# Designing a minibinder against regulatory protein zeste

The target is regulatory protein zeste from Chrysomelidae, possibly a single domain of it.

Target sequence: MEKRLKTHPSQWAIFLDFAEKNPQILTKKFDGVNGRKKYLELWEEITEVLNSMGYLNKSVDKWQKAVADWKSKVKPKAAELNRGVRQTGGGGPLPQLNENEMRLINILGRFVTGVQTNKELGL

Starting binder: SQEEEDDALADPFLRNAEARGLEFSEELAVRVIAAMIYYNVPEGGGRTEAGERERLERAREALRRYLARRARRRAQ

Modelled complex:
């Protein structure tokens, strides 16, 4: 019985290269019909690249799900690390982020946080 | 040799692209190969700018060797 294979770290690294240039692939924030068309084209393109690398292959939908699952796993890990840094003499060892995980959090932080001025905080 | 190891990583990717009729830019192909070198080949220090430059150079050379082999096949 073959168990589910994991995405290779090099595949994540290449996905992150795309996401750094095209943040909407991670944020799902795009404007209008042209923005949606570009989003779908990006996903088709990255899917072909990832599937050419000789590791795990997935359909577009399955890559989208894999990324969503990855975000869901890394974000709590990053939050736990941030809380642990604030504690003096905390419990056991803090979780570590690998390079790809740190890159993911950095991209999400640039495009998810309130980079707005404080005048927008009133909502 | 290092060249043989680099080619072993690059060849499946480049052959897949060729067989499927996909055209990736040289820049993209080089970045894919360099990432595969980084994550599949042990390297001391790993994450330095010098290490990254070396891997990009190795990736460019692997791509160049592949293209030369492809050109020879097309000449037959």
């Amino acid at each position: 019985m073959e168990k589910r294979l994991k995405t290779h770290p090099s595949q994540w690294a290449i996905f992150l290269d795309f996401a750094e240039k095209n943040p909407q692939i991670l944020t799902k924030k795009f404007d209008g019909v042209n923005g949606r068309k570009k989003y779908l084209e990006l996903w088709e393109e990255i899917t072909e690249v990832l599937n050419s690398m000789g590791y795990l292959n997935k359909s577009v939908d399955k890559w989208q799900k894999a990324v969503a699952d990855w975000k869901s796993k890394v974000k709590p890990k990053a939050a736990e690390l941030n809380r642990g840094v604030r504690q003096t003499g905390g419990g056991g060892p803090l979780p570590q982020l690998n390079e790809n995980e740190m890159r993911l959090i950095n991209i999400l932080g640039r495009f998810v946080t309130g980079v707005q001025t404080n005048k927008e905080l009133g909502l | 040799s290092q060249e043989e190891e680099d080619d072993a990583l690059a060849d499946p990717f480049l052959r897949n692209a060729e067989a499927r009729g996909l055209e990736f830019s040289e820049e993209l192909a080089v970045r894919v190969i360099a990432a595969m070198i980084y994550y599949n080949v042990p390297e001391g220090g790993g994450r330095t700018e010098a290490g990254e430059r070396e891997r990009l150079e190795r990736a460019r050379e692997a791509l160049r060797r592949y293209l030369a082999r492809r050109a020879r096949r097309r000449a037959q």

Every structure and outcome described here comes from prediction rather than experiment.

## Helix 2 and its flanking loops

The starting binder is our initial template, and step 1 makes two substitutions in it, L22I and V32I. Leu22, in a loop, rests against the target's Glu48, while Val32 on helix 2 meets target Ile14 and Met53. The prediction is unfavorable, so the template stands. Both isoleucines keep those partners. Elsewhere, binder Tyr39 gains target Ala13 and binder Asn16 stops nestling against target Ser52, shifts that do not clearly explain the loss.

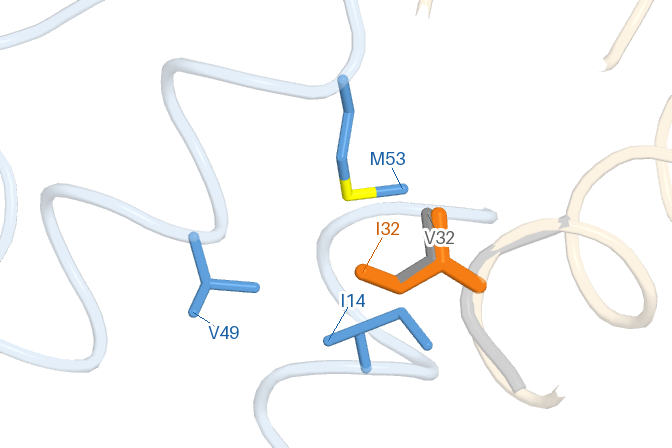
V32I beside Ile14, Val49 and Met53, with the old side chain gray, the new one orange and target residues blue, as in the other close-ups. These views use one predicted model apiece and draw its polar contacts as dashes; the text follows the consensus of the predictions, so the two can differ.

Step 2 combines L28R and M36F on helix 2, where Leu28 touches the target's Phe18 and Met36 lies against its Met53 and Tyr55. The predicted outcome is a large loss, and the binder can no longer be placed reliably. A charge beside the phenylalanine could be responsible, as could a rigid ring replacing a pliable methionine.

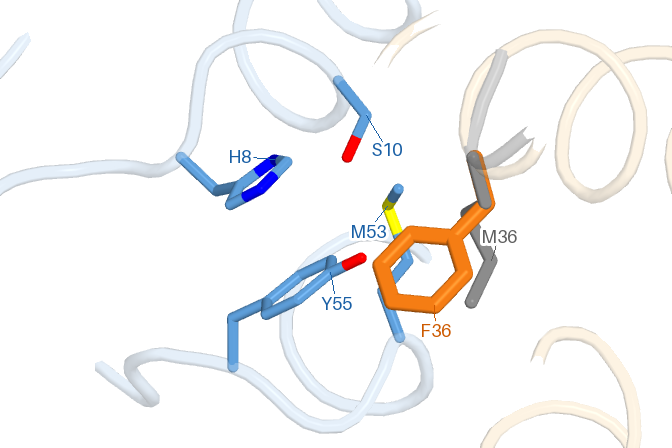
M36F overlaid on the template's pose, near target His8, Ser10, Met53 and Tyr55.

Step 3 introduces V41L and E43G in the loop after helix 2, where neither original residue has a lasting contact with the target. Predicted affinity improves, and this variant becomes the template. The new residues make no consistent contact either, so any benefit is presumably indirect, perhaps through glycine letting the loop turn more easily.

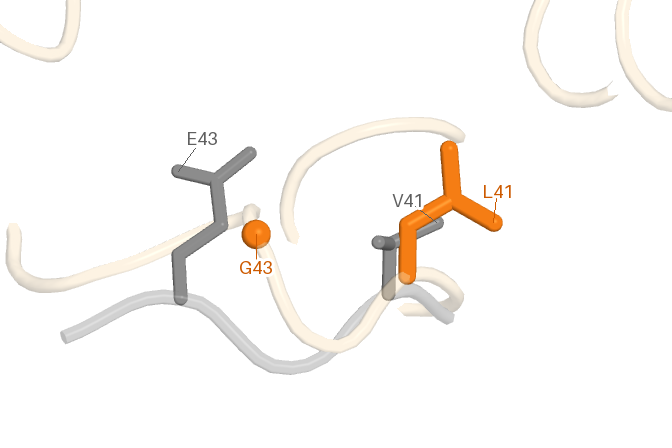
V41L and E43G, with no target residue near enough to draw.

## The binding faces of helices 1 and 2

Step 4 pairs F13Y with L28E. Phe13 on helix 1 sits against target Ser52 and Met53, and Leu28 against target Phe18. The pair is predicted to be strongly unfavorable, leaving no dependable binding mode. Both substitutions add polarity to hydrophobic contacts, and a carboxylate should be especially costly to shield from water, but their effects cannot be separated.

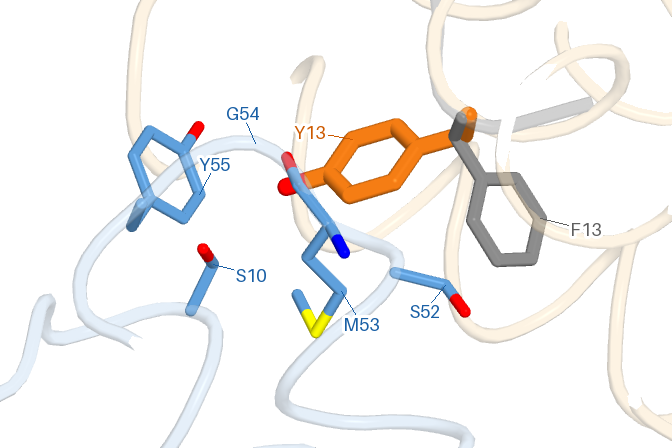
F13Y superimposed on the template's pose, with target Ser10, Ser52, Met53, Gly54 and Tyr55.

Step 5 brings A35Q and Y39Q to helix 2. Ala35 fits against target Ser10 and Ile14, while Tyr39 covers target Pro9 and Ser10 and hydrogen-bonds to target Asn100. The modelled result is a large loss of engagement. Gln35 trades Ile14 for Ala13, Gln39 only grazes Ser10, and binder Asn40 loses its hydrogen bond to target Tyr55. Flexible amides seem a poor match for the surface that a methyl group and a ring occupy in the template.

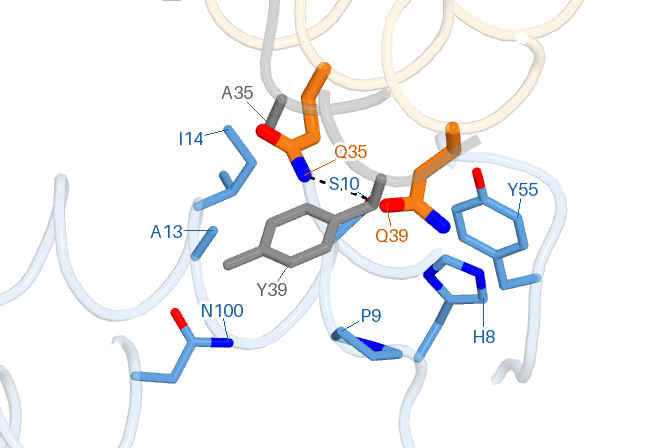
Y39Q and A35Q among target His8, Pro9, Ser10, Ala13, Ile14, Tyr55 and Asn100.

Step 6 tries Y38K and G51A. Tyr38 on helix 2 hydrogen-bonds to the target's Glu99, and Gly51 on helix 3 has no persistent target contact. Computed affinity rises, and both substitutions join the template. Lys38 forms a salt bridge with Glu99, although binder Arg20 gives up a hydrogen bond to the backbone of target Asn51. Charge pairing is a plausible cause, but Ala51, still without a target partner, may help by stabilizing its helix.

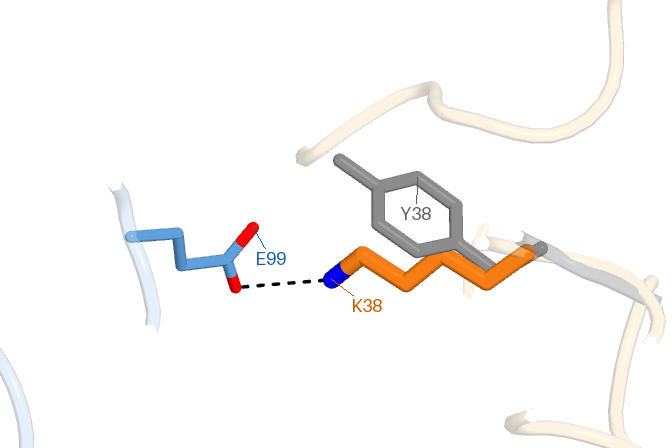
Y38K beside target Glu99.

Step 7 makes F13G and L28V, changing the ring that touches target Ser52 and Met53 and the leucine that touches target Phe18. The prediction is strongly unfavorable. Gly13 hardly reaches Ser52, and Val28 contacts target Val49 in place of Phe18. Binder Asn16 loses its hydrogen bond to the Ser52 backbone, while binder Tyr39 picks up target Ala13. The likely cost is lost hydrophobic surface, compounded by two residues that suit helices less well.

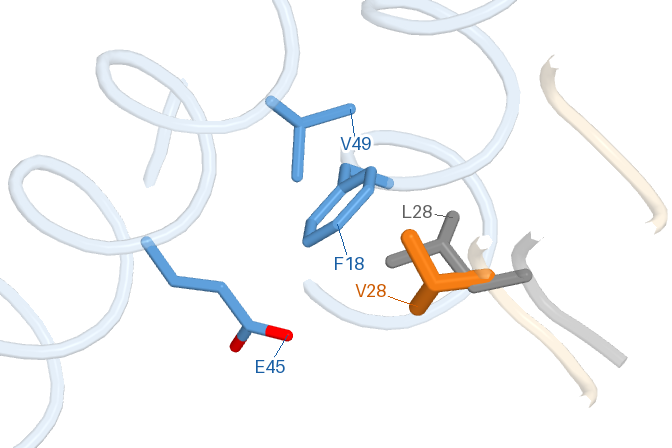
L28V with target Phe18, Glu45 and Val49.

## The end of helix 2 facing target Ser10 and Glu99

Step 8 installs K38R and Y39R. Lys38 holds the salt bridge to target Glu99, and Tyr39 spans target Pro9, Ser10 and Asn100. The predicted outcome is a large loss, with no trustworthy placement of the binder. Arginine at 38 could in principle still pair with the glutamate, so suspicion falls on removing the ring at 39, though this step cannot establish that.

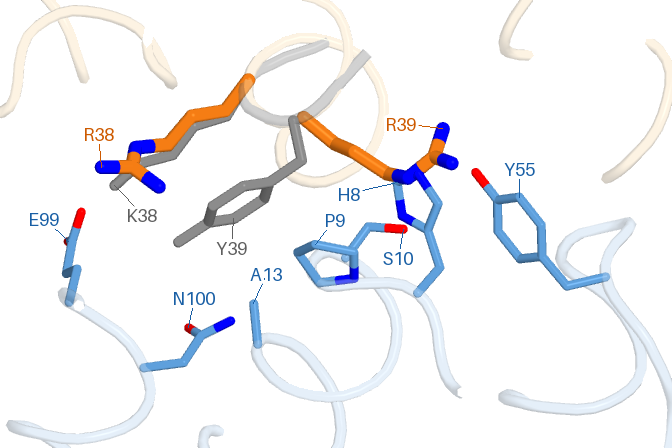
Y39R and K38R laid over the template's pose, with target His8, Pro9, Ser10, Ala13, Tyr55, Glu99 and Asn100.

Step 9 couples A35L, at the alanine facing target Ser10 and Ile14, with Y39K, at the tyrosine bonded to target Asn100. Expected affinity drops sharply, and the arrangement of the complex becomes uncertain. Leucine may be too bulky where the helices approach closely, and lysine offers no flat face to target Pro9.

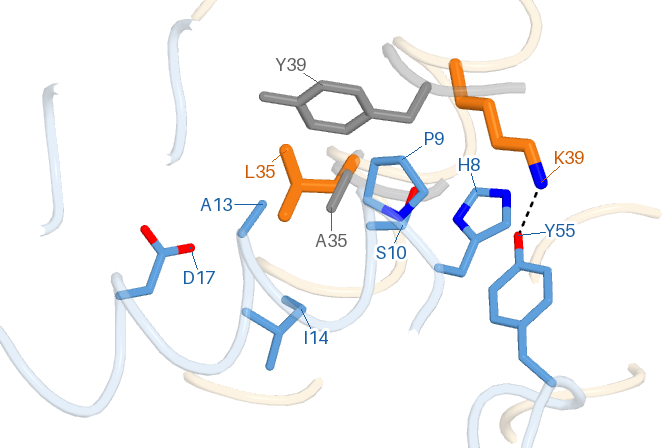
Y39K and A35L near target His8, Pro9, Ser10, Ala13, Ile14, Asp17 and Tyr55.

Step 10 applies A35G and K38Y, again changing the alanine against target Ser10 and Ile14, along with the lysine paired with target Glu99. The combination is predicted to be highly unfavorable, and no well-defined complex emerges. Since the starting binder docks with Tyr38, glycine is the likelier problem: it removes a contacting methyl group and can loosen the helix. Losing the salt bridge may add to the cost.

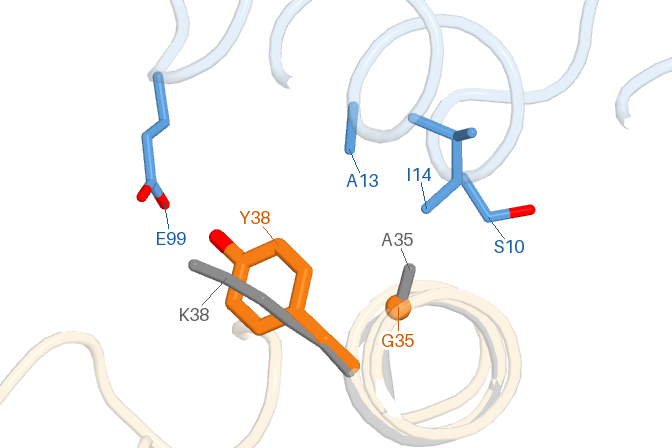
K38Y and A35G overlaid on the template's pose, with target Ser10, Ala13, Ile14 and Glu99.

## Helix 1 and both ends of helix 2

Step 11 is A17E alone, on helix 1, where the alanine just brushes target Ser52. The modelled outcome is a large loss, and the binder finds no reliable position. With target Glu48 and Val49 close by, the glutamate may meet both charge repulsion and a shortage of room. A residue that makes little contact can still be hard to replace.

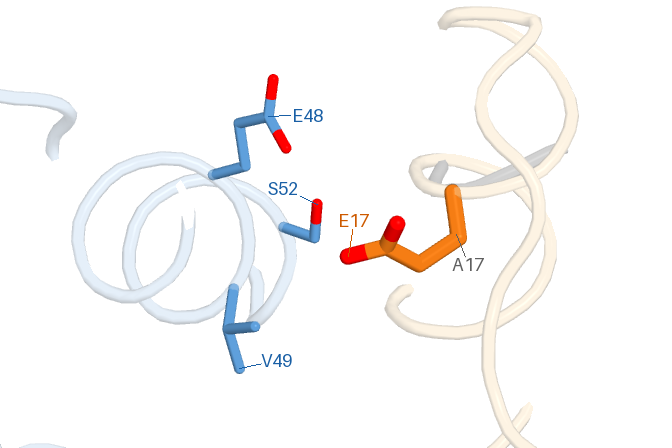
A17E superimposed on the template's pose, near target Glu48, Val49 and Ser52.

Step 12 joins L22T to Y39K. The loop leucine leans on target Glu48, and the tyrosine on target Pro9 and Ser10, with its bond to target Asn100. Predicted affinity falls steeply, and the docking is again unresolved. Lys39 is shared with step 9, which makes it a reasonable suspect, though the shorter, more polar Thr22 could contribute.

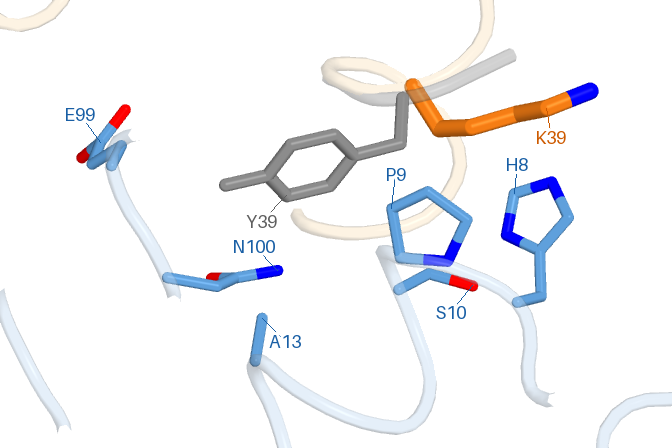
Y39K laid over the template's pose, with target His8, Pro9, Ser10, Ala13, Glu99 and Asn100.

Step 13 tests F13Y and L28Y, at the contacts with target Ser52 and Met53 and with target Phe18, respectively. The prediction is strongly unfavorable. Both tyrosines retain those partners, but binder Phe24 loses target Val49, and binder Arg47 loses its salt bridge to target Glu99. The extra bulk may shift the binder enough to disturb distant contacts.

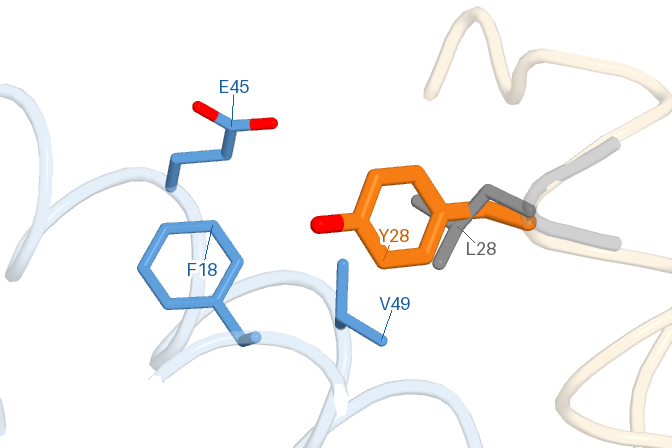
L28Y with target Phe18, Glu45 and Val49.

Step 14 is Y39S by itself, replacing the residue that lies over target Pro9 and Ser10 and bonds to target Asn100. The predicted outcome is a large loss, without a credible docked arrangement. Here the effect belongs to position 39 alone. Serine keeps a hydroxyl, but presumably has neither the surface to cover the proline nor the length to reach the asparagine.

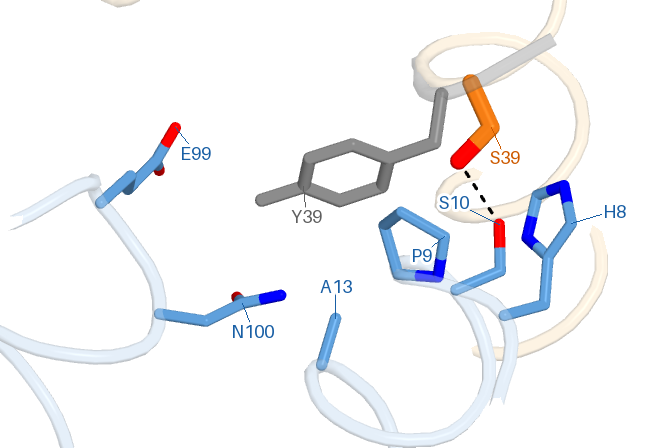
Y39S among target His8, Pro9, Ser10, Ala13, Glu99 and Asn100.

Step 15 changes the neighboring residue with N40L. In this template, Asn40 hydrogen-bonds to target His8 and Tyr55. Computed affinity worsens greatly, and the binder's placement becomes unreliable. Leucine is similar in size but has no polar side-chain atoms, which suggests that the amide's hydrogen bonding matters here.

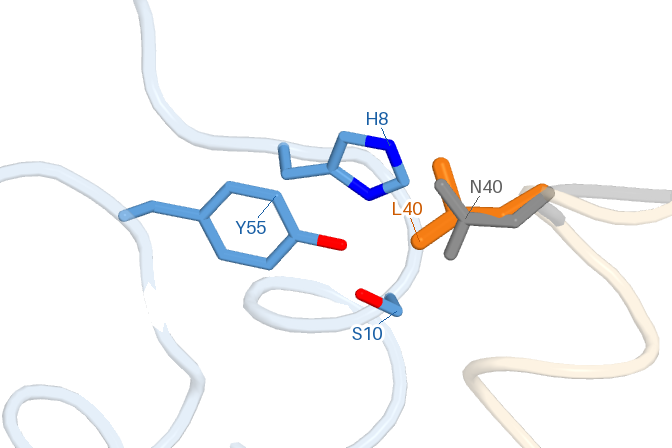
N40L overlaid on the template's pose, beside target His8, Ser10 and Tyr55.

## Around target Asn51 to Tyr55 and Pro9

Step 16 makes P12Q on helix 1, where the proline only skims target Ser52. The prediction is favorable, and Gln12 enters the template. It hydrogen-bonds to the backbone of target Met53 and lies against target Gly54. Binder Arg20 regains its bond to the target's Asn51 backbone and binder Phe24 adds target Glu48, while binder Asn16 loses its bond to the target's Ser52 backbone. Glutamine probably helps by reaching exposed main chain where the target's helix ends, with a hydrogen-bond donor that proline lacks.

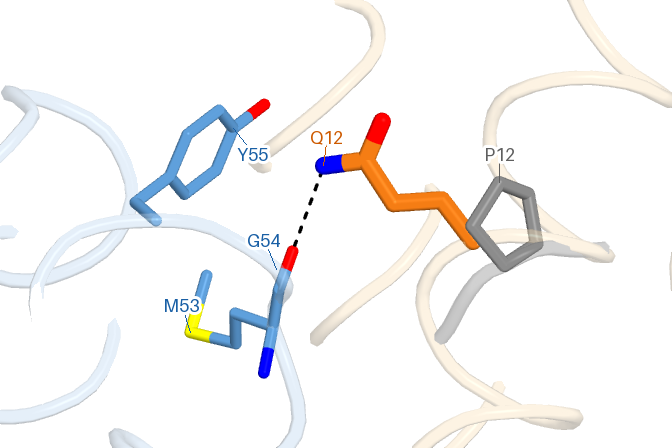
P12Q beside target Met53, Gly54 and Tyr55.

Step 17 combines A17L and Y39E. Ala17 lightly touches target Ser52, and Tyr39 engages target Pro9, Ser10 and Asn100. The modelled outcome is a large loss. Leu17 sits more fully against Ser52, and Glu39 keeps Pro9 and Ser10 but not the Asn100 bond.

Helix 1 gains contacts: binder Phe13 meets target Val49, binder Asn16 bonds to the Ser52 backbone, and binder Arg20 forms a salt bridge with target Glu48. However, binder Phe24 leaves Glu48 and Val49, and binder Leu28 leaves target Phe18. Leucine may wedge those hydrophobic contacts apart, and Glu39 brings a like charge near target Glu99.

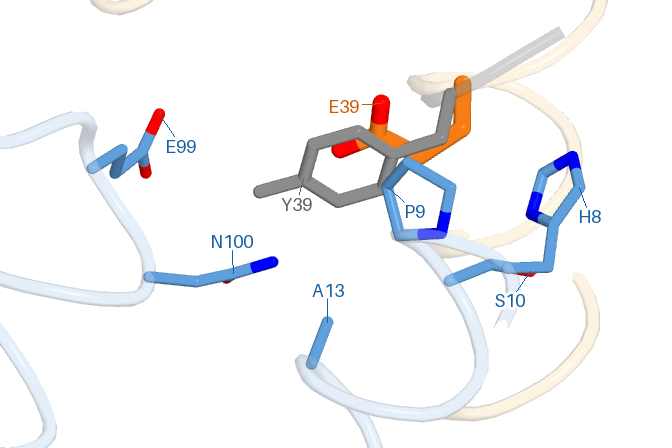
Y39E with target His8, Pro9, Ser10, Ala13, Glu99 and Asn100.

Step 18 pairs R20E with M36V. Arg20 on helix 1 rests on target Asn51 and bonds to its backbone, while Met36 touches target Tyr55. Predicted affinity declines sharply, and no convincing complex forms. Glutamate cannot donate arginine's hydrogen bond and may be repelled by target Glu48, and valine may fall short of the tyrosine. Either could explain the result.

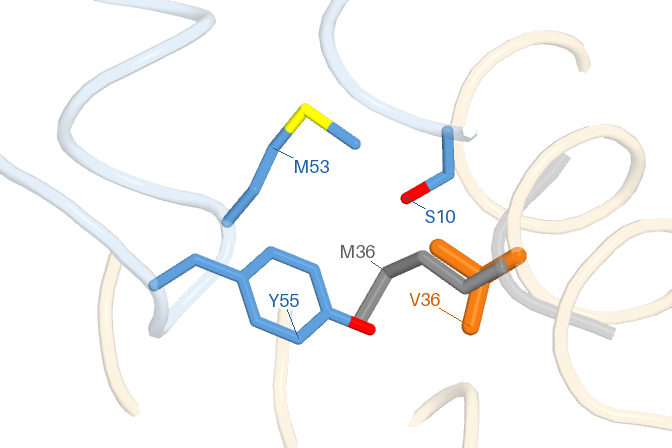
M36V near target Ser10, Met53 and Tyr55.

Step 19 is Y39V alone, at the ring that contacts target Pro9 and Ser10 and bonds to target Asn100. The prediction is unfavorable, though less severely than for serine, and the template is unchanged. Val39 touches target His8, Pro9 and Ser10, but the Asn100 bond is gone, as is binder Arg20's bond to target Asn51. A nonpolar side chain seems to recover only part of what tyrosine supplies.

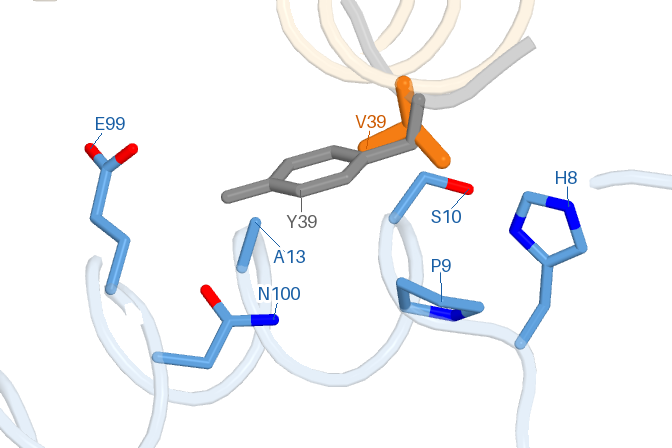
Y39V among target His8, Pro9, Ser10, Ala13, Glu99 and Asn100.

## What the target asks of a binder

The best design is the template from step 16, carrying P12Q, Y38K, V41L, E43G and G51A. It is predicted to bind far better than the starting binder, and its interface is modelled with confidence.

Final binder: SQEEEDDALADQFLRNAEARGLEFSEELAVRVIAAMIKYNLPGGGGRTEAAERERLERAREALRRYLARRARRRAQ

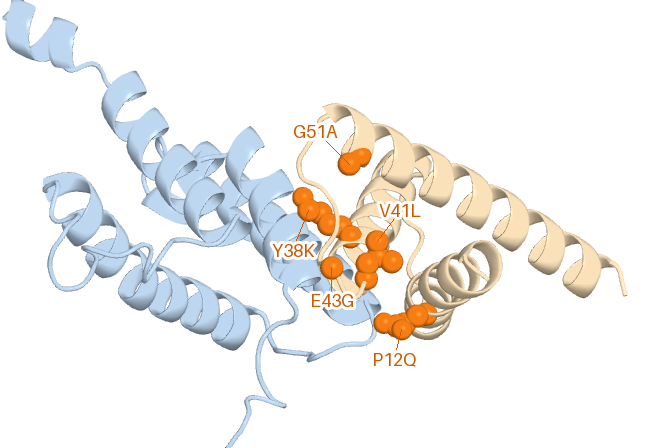
The final complex, with the target pale blue, the binder pale orange and side chains that differ from the start as orange spheres.

The predictions favor a largely hydrophobic center: binder Phe13 against target Ser52 and Met53, Leu22 and Phe24 along target Glu48 and Val49, Leu28 on target Phe18, Val32 and a small Ala35 at target Ile14, and Met36 on target Tyr55. Wherever these were varied, it was in paired substitutions, so the individual preferences remain tentative.

Single substitutions give firmer evidence. They favor binder Tyr39, whose ring covers target Pro9 and Ser10 while it bonds to target Asn100, an amide at binder position 40 for target Tyr55, and glutamine over proline at binder position 12 for the target's Met53 backbone.

Around the rim, the favored design offers positive charge, with binder Arg31 meeting target Asp17 and binder Lys38 and Arg47 meeting target Glu99. Binder Arg20 adds a bond to the target's Asn51 backbone.

The predictions argue against replacing binder Tyr39 or putting leucine at 40 or glutamate at 17 and, less firmly, against charge, added bulk or glycine in the hydrophobic center. They favor leaving that center intact and refining the polar edges and the residues behind the interface.